# A helical minibinder against a putative quinol monooxygenase

The binder covered a surface where the target's helices lie beside its strands. The helices offered acidic and basic side chains interspersed with leucines, and the strands added exposed aromatic rings. The target was a putative quinol monooxygenase from Alphaproteobacteria, and the 87-residue binder met it with its second and third helices.

Target sequence: MMTSDGTQVVHTAHLTCTNDSLVAFRDRLLRHATISQQNEPGCLCFRVHQDVEVKTRFFLLEIYADDAALTAHRESEHYLAFRRDTADQVADRKWWFWTAKN

Starting binder: SRQEEALRRLIEALAETREKAETLDLPERTRRIVLLWLDEAEEFVARMEGSPADERRIAELYIVARSTLDNLMPWAGRRRAARAARR

Co-folded model of the target and the binder:
Amino acid sequence: MMTSDGTQVVHTAHLTCTNDSLVAFRDRLLRHATISQQNEPGCLCFRVHQDVEVKTRFFLLEIYADDAALTAHRESEHYLAFRRDTADQVADRKWWFWTAKN
Amino acid sequence: SRQEEALRRLIEALAETREKAETLDLPERTRRIVLLWLDEAEEFVARMEGSPADERRIAELYIVARSTLDNLMPWAGRRRAARAARR
């Protein structure tokens, strides 16, 4: 348990991969989610969802203990490696932050 | 050198991203998270020694900085309310 002055960061993202990279991107994204949850005490949730119709679209739900935990995620070797490995596979990336109300 | 040029590009991308994070009409928590990440990336730049690991980190941080800047595009053309009132 972290003693923190901040509130949890709820982070969602829409990622769209290229058609040619679908299987490779999906598999790499799932490994990234597993690595993040296993190696980051501040990563409380990392769920990956695939659009039911547009198979190249993915929805990520991530929850971090606080802003510092999210920053630590974005500086981690496994995150930077994920970004490097998938840089040419992602056609679109949008993200939002939310405040949990319960 | 190639590393020096890559570093210069990273510094420029970080500076541009910071300028946008400070001037665009962003949700405040979004601004804070982006600025916090920029602080950490700039700390790396200040302390790096030019090792091969540093060189890889420069390239990786550049990828993240550019995509962060691109993700601010929905707010491009929108300035904080005080500036927006002057248009």
């Amino acid at each position: 348990m972290m003693t923190s002055d901040g509130t949890q960061v709820v982070h969602t993202a829409h990622l769209t991969c290229t058609n040619d990279s679908l299987v490779a991107f999906r598999d790499r994204l799932l490994r990234h989610a597993t690595i993040s949850q296993q190696n980051e005490p501040g990563c409380l949730c990392f769920r990956v969802h695939q659009d039911v119709e547009v198979k190249t679209r993915f929805f990520l739900l991530e929850i971090y203990a606080d802003d510092a935990a999210l920053t630590a995620h974005r500086e981690s070797e496994h995150y930077l490696a994920f970004r490097r490995d998938t840089a040419d596979q992602v056609a679109d990336r949008k993200w939002w932050f939310w405040t949990a109300k319960n | 050198s190639r590393q020096e040029e890559a570093l210069r590009r990273l510094i420029e991308a970080l500076a541009e991203t910071r300028e946008k994070a400070e001037t665009l009409d962003l949700p405040e928590r979004t601004r804070r998270i982006v600025l916090l990440w920029l602080d950490e990336a700039e700390e790396f730049v200040a302390r790096m020694e030019g090792s091969p690991a540093d060189e890889r980190r420069i390239a990786e941080l550049y990828i993240v900085a550019r995509s962060t800047l691109d993700n601010l595009m929905p707010w491009a053309g929108r300035r904080r309310a005080a500036r927006a009132a002057r248009r």

Every structure and binding outcome here came from computation, not from experiment. Each step tested a mutation on the working design, the best one found up to that point.

## The contact helices and their scaffold

The first step, S67->D in binder helix 3, gave a predicted gain and entered the working design. Serine had hydrogen-bonded to target R83. Aspartate formed salt bridges with target R83 and R93 and a hydrogen bond to target W95, so a negative charge probably suited this basic patch better than a neutral hydroxyl.

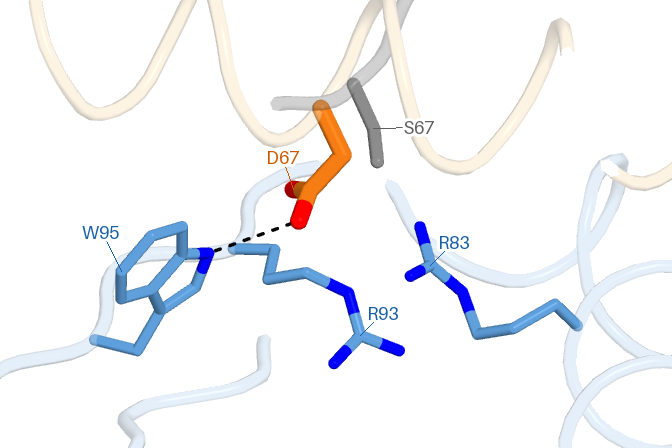
Binder S67->D, with the old side chain in gray, the new one in orange, and target R83, R93 and W95 in blue. In every panel, a dashed line is a polar contact in that particular model; the text counts only contacts that most of the models share.

L36->F, in helix 2, scored far below the working design and was dropped. Both side chains rested against target T71, but elsewhere binder E60 lost its packing against target R84. The larger, rigid ring may have shifted how the binder sat.

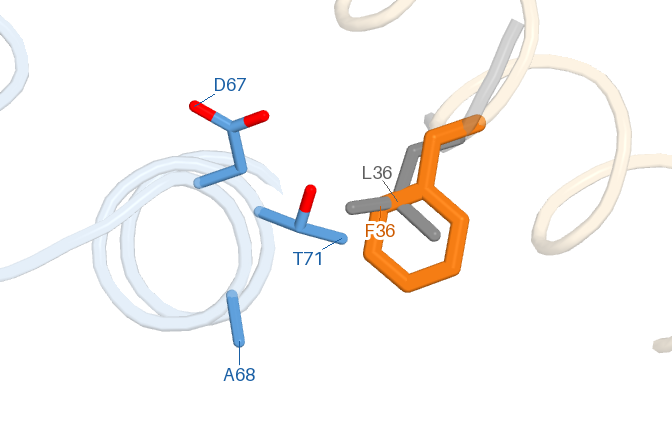
Binder L36->F beside target D67, A68 and T71.

T17->V, in helix 1, was expected to hurt, so threonine stayed. Neither residue made a lasting contact with the target, and the contacts did not explain the result.

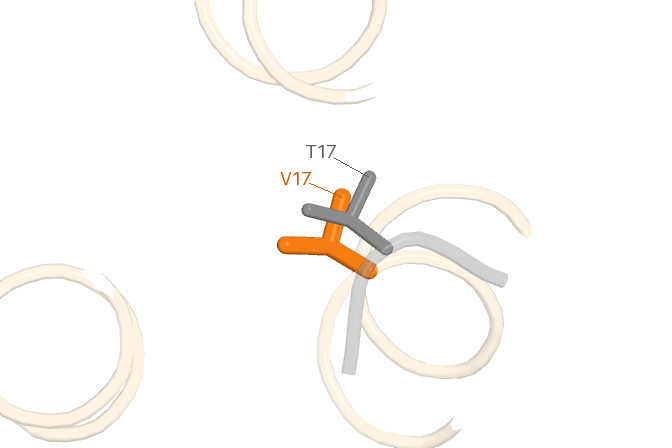
Binder T17->V, with no target residue near enough to show.

## Along helix 3

For N71->Q, the predicted effect was strongly negative, and asparagine was retained. Both amides lay against target W95 and hydrogen-bonded to its backbone. Glutamine is a methylene longer, but the contacts revealed no reason for the penalty.

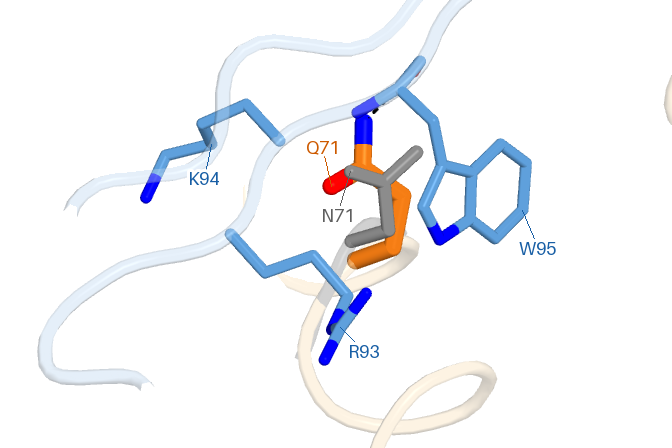
Binder N71->Q near target R93, K94 and W95.

E60->Q brought a large predicted loss and was discarded. Glutamate had lain against target L80 and R84 and formed a salt bridge with the latter. Glutamine, similar in size but neutral, kept only the L80 contact. The missing charge pair was the likely cause, and a new hydrogen bond from binder R57 to the backbone of target E75 did not make up for it.

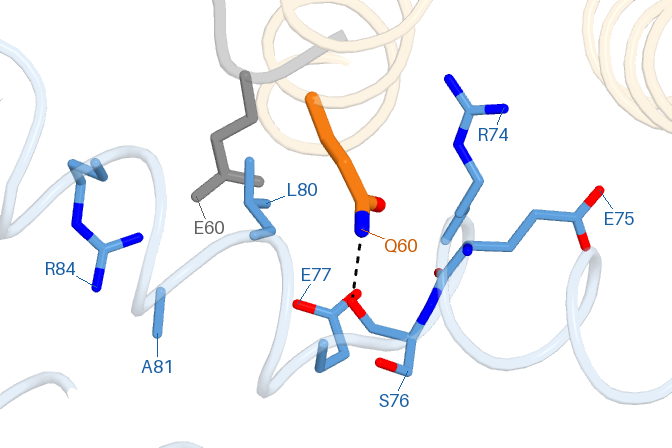
Binder E60->Q among target residues including E75, L80 and R84.

R57->S scored far below the working design, which kept its arginine. That long side chain had paired with target E77 while leaning on target L80. Serine offers neither the charge nor the reach, but the variant could not be placed reliably on the target, so its contacts were unknown.

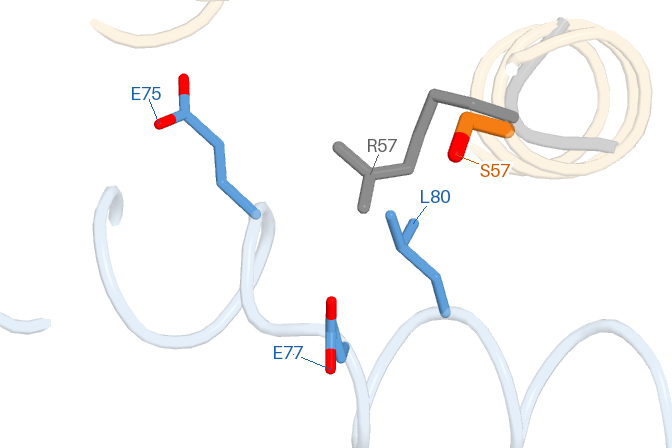
Binder R57->S with target E75, E77 and L80.

## Helix 2, from end to end

R29->P was expected to hurt badly and was not kept. Arginine had hydrogen-bonded to the backbone of target T7 and Q8, touched target V9 and formed a salt bridge with target D67. Proline only grazed target F97, and binder L36 lost contact with target T71. Removing that polar network plausibly loosened this end of the helix.

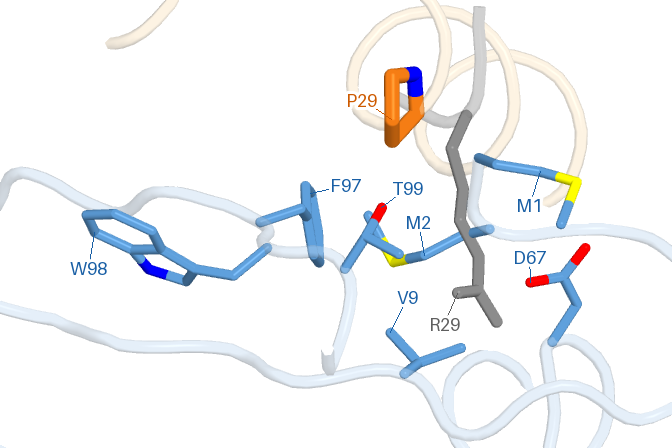
Binder R29->P near target residues including V9, D67 and F97.

The predicted effect of F44->R was positive, and the mutation was carried forward. Phenylalanine had made no consistent target contact, whereas arginine hydrogen-bonded to the backbone of target E75. Binder W37 also gained a hydrogen bond to the backbone of target R74, and binder R56 settled against target R84. A long, positive donor seemed well suited to the acidic end of this target helix.

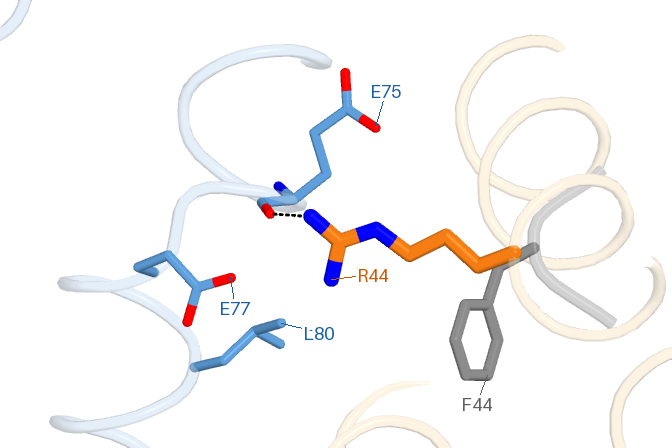
Binder F44->R beside target E75, E77 and L80.

T30->F produced a large predicted loss and was set aside. Threonine had sat against target F97, while the variant had no dependable binding arrangement. There may have been too little room for a second ring, though no reliable structure could show this.

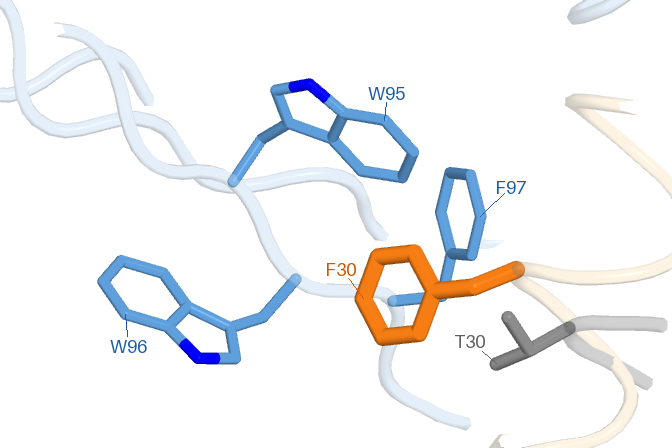
Binder T30->F overlaid on the earlier design's pose, with target W95, W96 and F97.

W37->D scored below the working design, so tryptophan remained. The indole had pressed against target R74 and hydrogen-bonded to its backbone. Aspartate instead made a salt bridge with R74 and a hydrogen bond to target T71. These apparently did not replace what the broad ring had supplied.

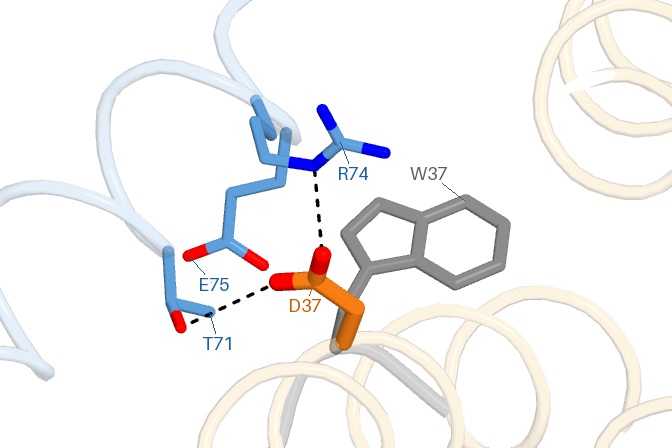
Binder W37->D with target T71, R74 and E75.

With R44->D, the predicted loss was large, and arginine stayed. The hydrogen bond to the backbone of target E75 disappeared, and aspartate found no stable partner. Binder T68 also lost contact with target W95, although binder R29 gained packing against target T7. A carboxylate cannot donate that hydrogen bond and may have been repelled by the nearby glutamates.

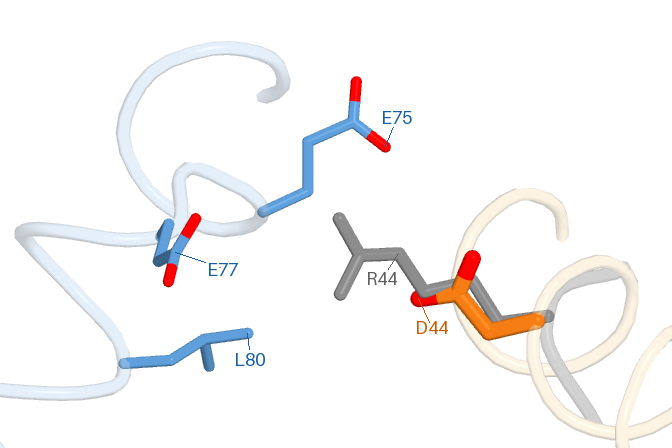
Binder R44->D near target E75, E77 and L80.

R29->M had a strongly negative predicted effect and was rejected. Methionine lay against target F97 and W98, giving up arginine's bonds to target T7, Q8 and D67. Binder I33, W37 and L61 also lost interactions with target D67, R74 and L80, respectively. Length and hydrophobic contact seemed a poor substitute for polar bonding here.

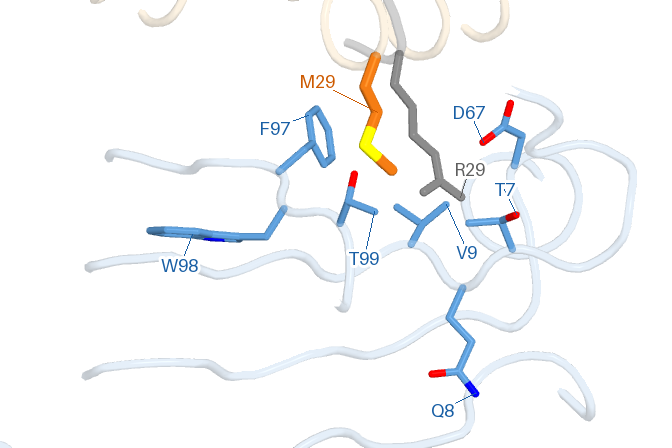
Binder R29->M among target residues including T7, Q8, D67, F97 and W98.

## Across the two-helix face

T68->V, in helix 3, was expected to hurt and was not adopted. Threonine had hydrogen-bonded to target R74 and rested on target W95. Valine merely brushed W95, and binder W37 lost its bond to the R74 backbone. Because the two side chains have nearly the same shape, the hydroxyl probably mattered.

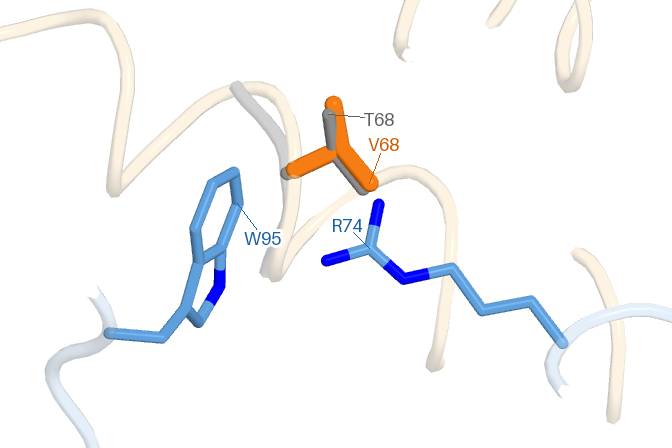
Binder T68->V with target R74 and W95.

E40->R, in helix 2, scored above the working design and became part of it. Glutamate had touched target E75, placing like charges close together. Arginine kept the contact and formed a salt bridge, most likely turning repulsion into attraction.

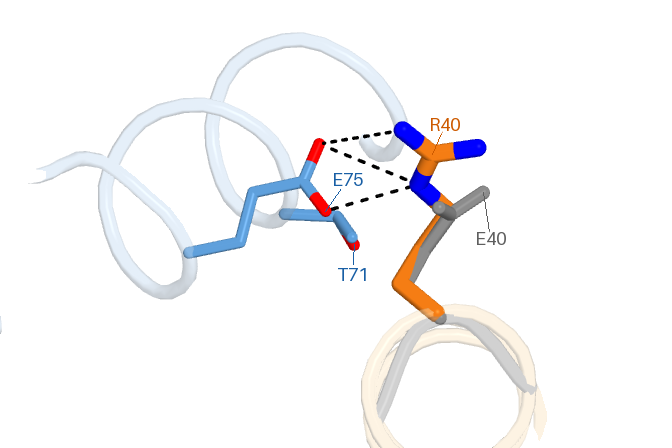
Binder E40->R beside target T71 and E75.

I63->V, in helix 3, gave a predicted loss, leaving isoleucine in place. Both residues lay against target R83, so the contacts did not distinguish them. The smaller valine may have covered less of the arginine's nonpolar stem.

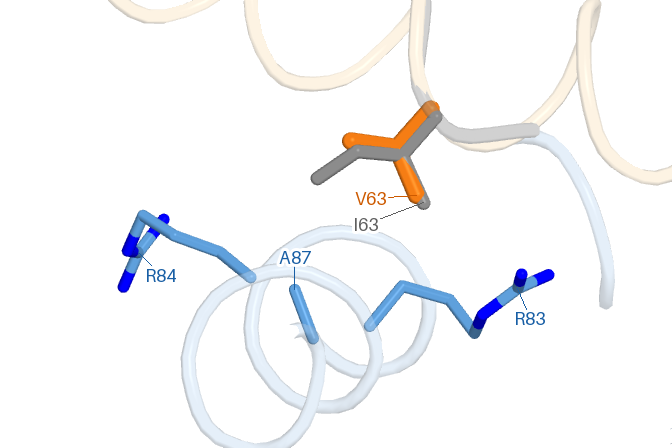
Binder I63->V near target R83, R84 and A87.

For R29->H, in helix 2, the predicted effect was negative, and arginine was kept. Histidine still touched target V9 and hydrogen-bonded to target D67, but it lacked arginine's salt bridge and its bonds to target T7, Q8 and T99. Keeping part of the network may explain why the loss was smaller than with proline or methionine, although those were tested on earlier designs.

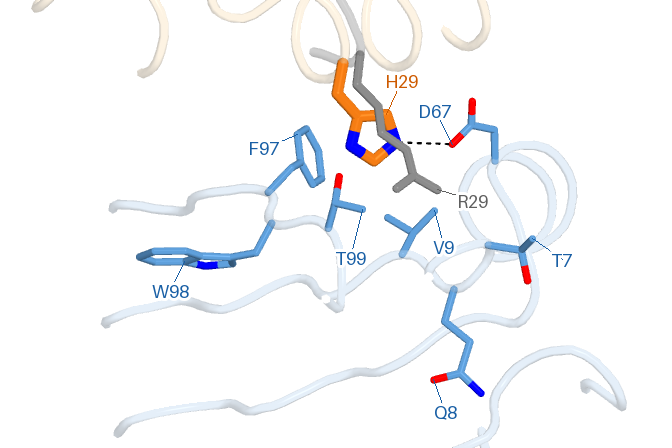
Binder R29->H among target residues including T7, Q8, V9, D67 and T99.

## The whole interface

The best design carried S67->D + F44->R + E40->R. It scored far above the starting binder, and its interface was predicted with confidence.

Final binder: SRQEEALRRLIEALAETREKAETLDLPERTRRIVLLWLDRAEERVARMEGSPADERRIAELYIVARDTLDNLMPWAGRRRAARAARR

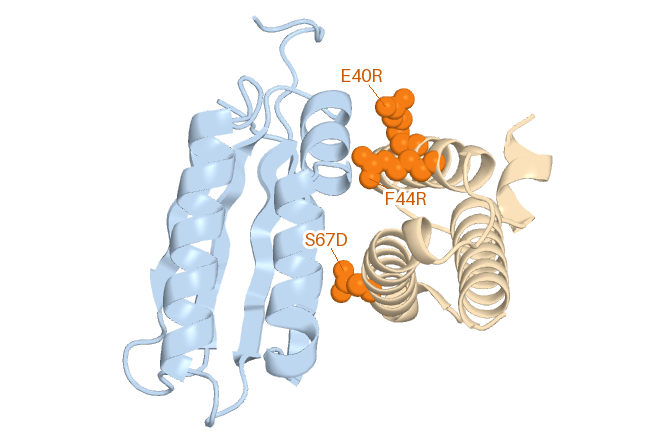
The final complex, with the target in pale blue, the binder in pale orange and the mutated side chains as orange spheres.

The predictions favored charges matched to each patch of the target. On binder helix 2, that meant arginine at 29 for target D67 and the T7–Q8 backbone, and arginines at 40 and 44 for the side chain and backbone of target E75. On binder helix 3, it meant R57 facing target E77, E60 facing target R84, and aspartate at 67 facing target R83 and R93.

Among these charges, the predictions favored a close fit: binder T30 against target F97, L36 against target T71, W37 against target R74, I63 against target R83, and the small polar T68 and N71 beside target W95. Binder I33, L61 and V64 added hydrophobic contacts and binder R32 paired with target D67, but none was varied.

The changes to avoid in the binder, by the same predictions, were aromatic bulk at 30 or 36, a longer amide at 71, smaller side chains at 37 or 63, valine at 17 or 68, acids near target E75, and removal of the charge at 29, 57 or 60.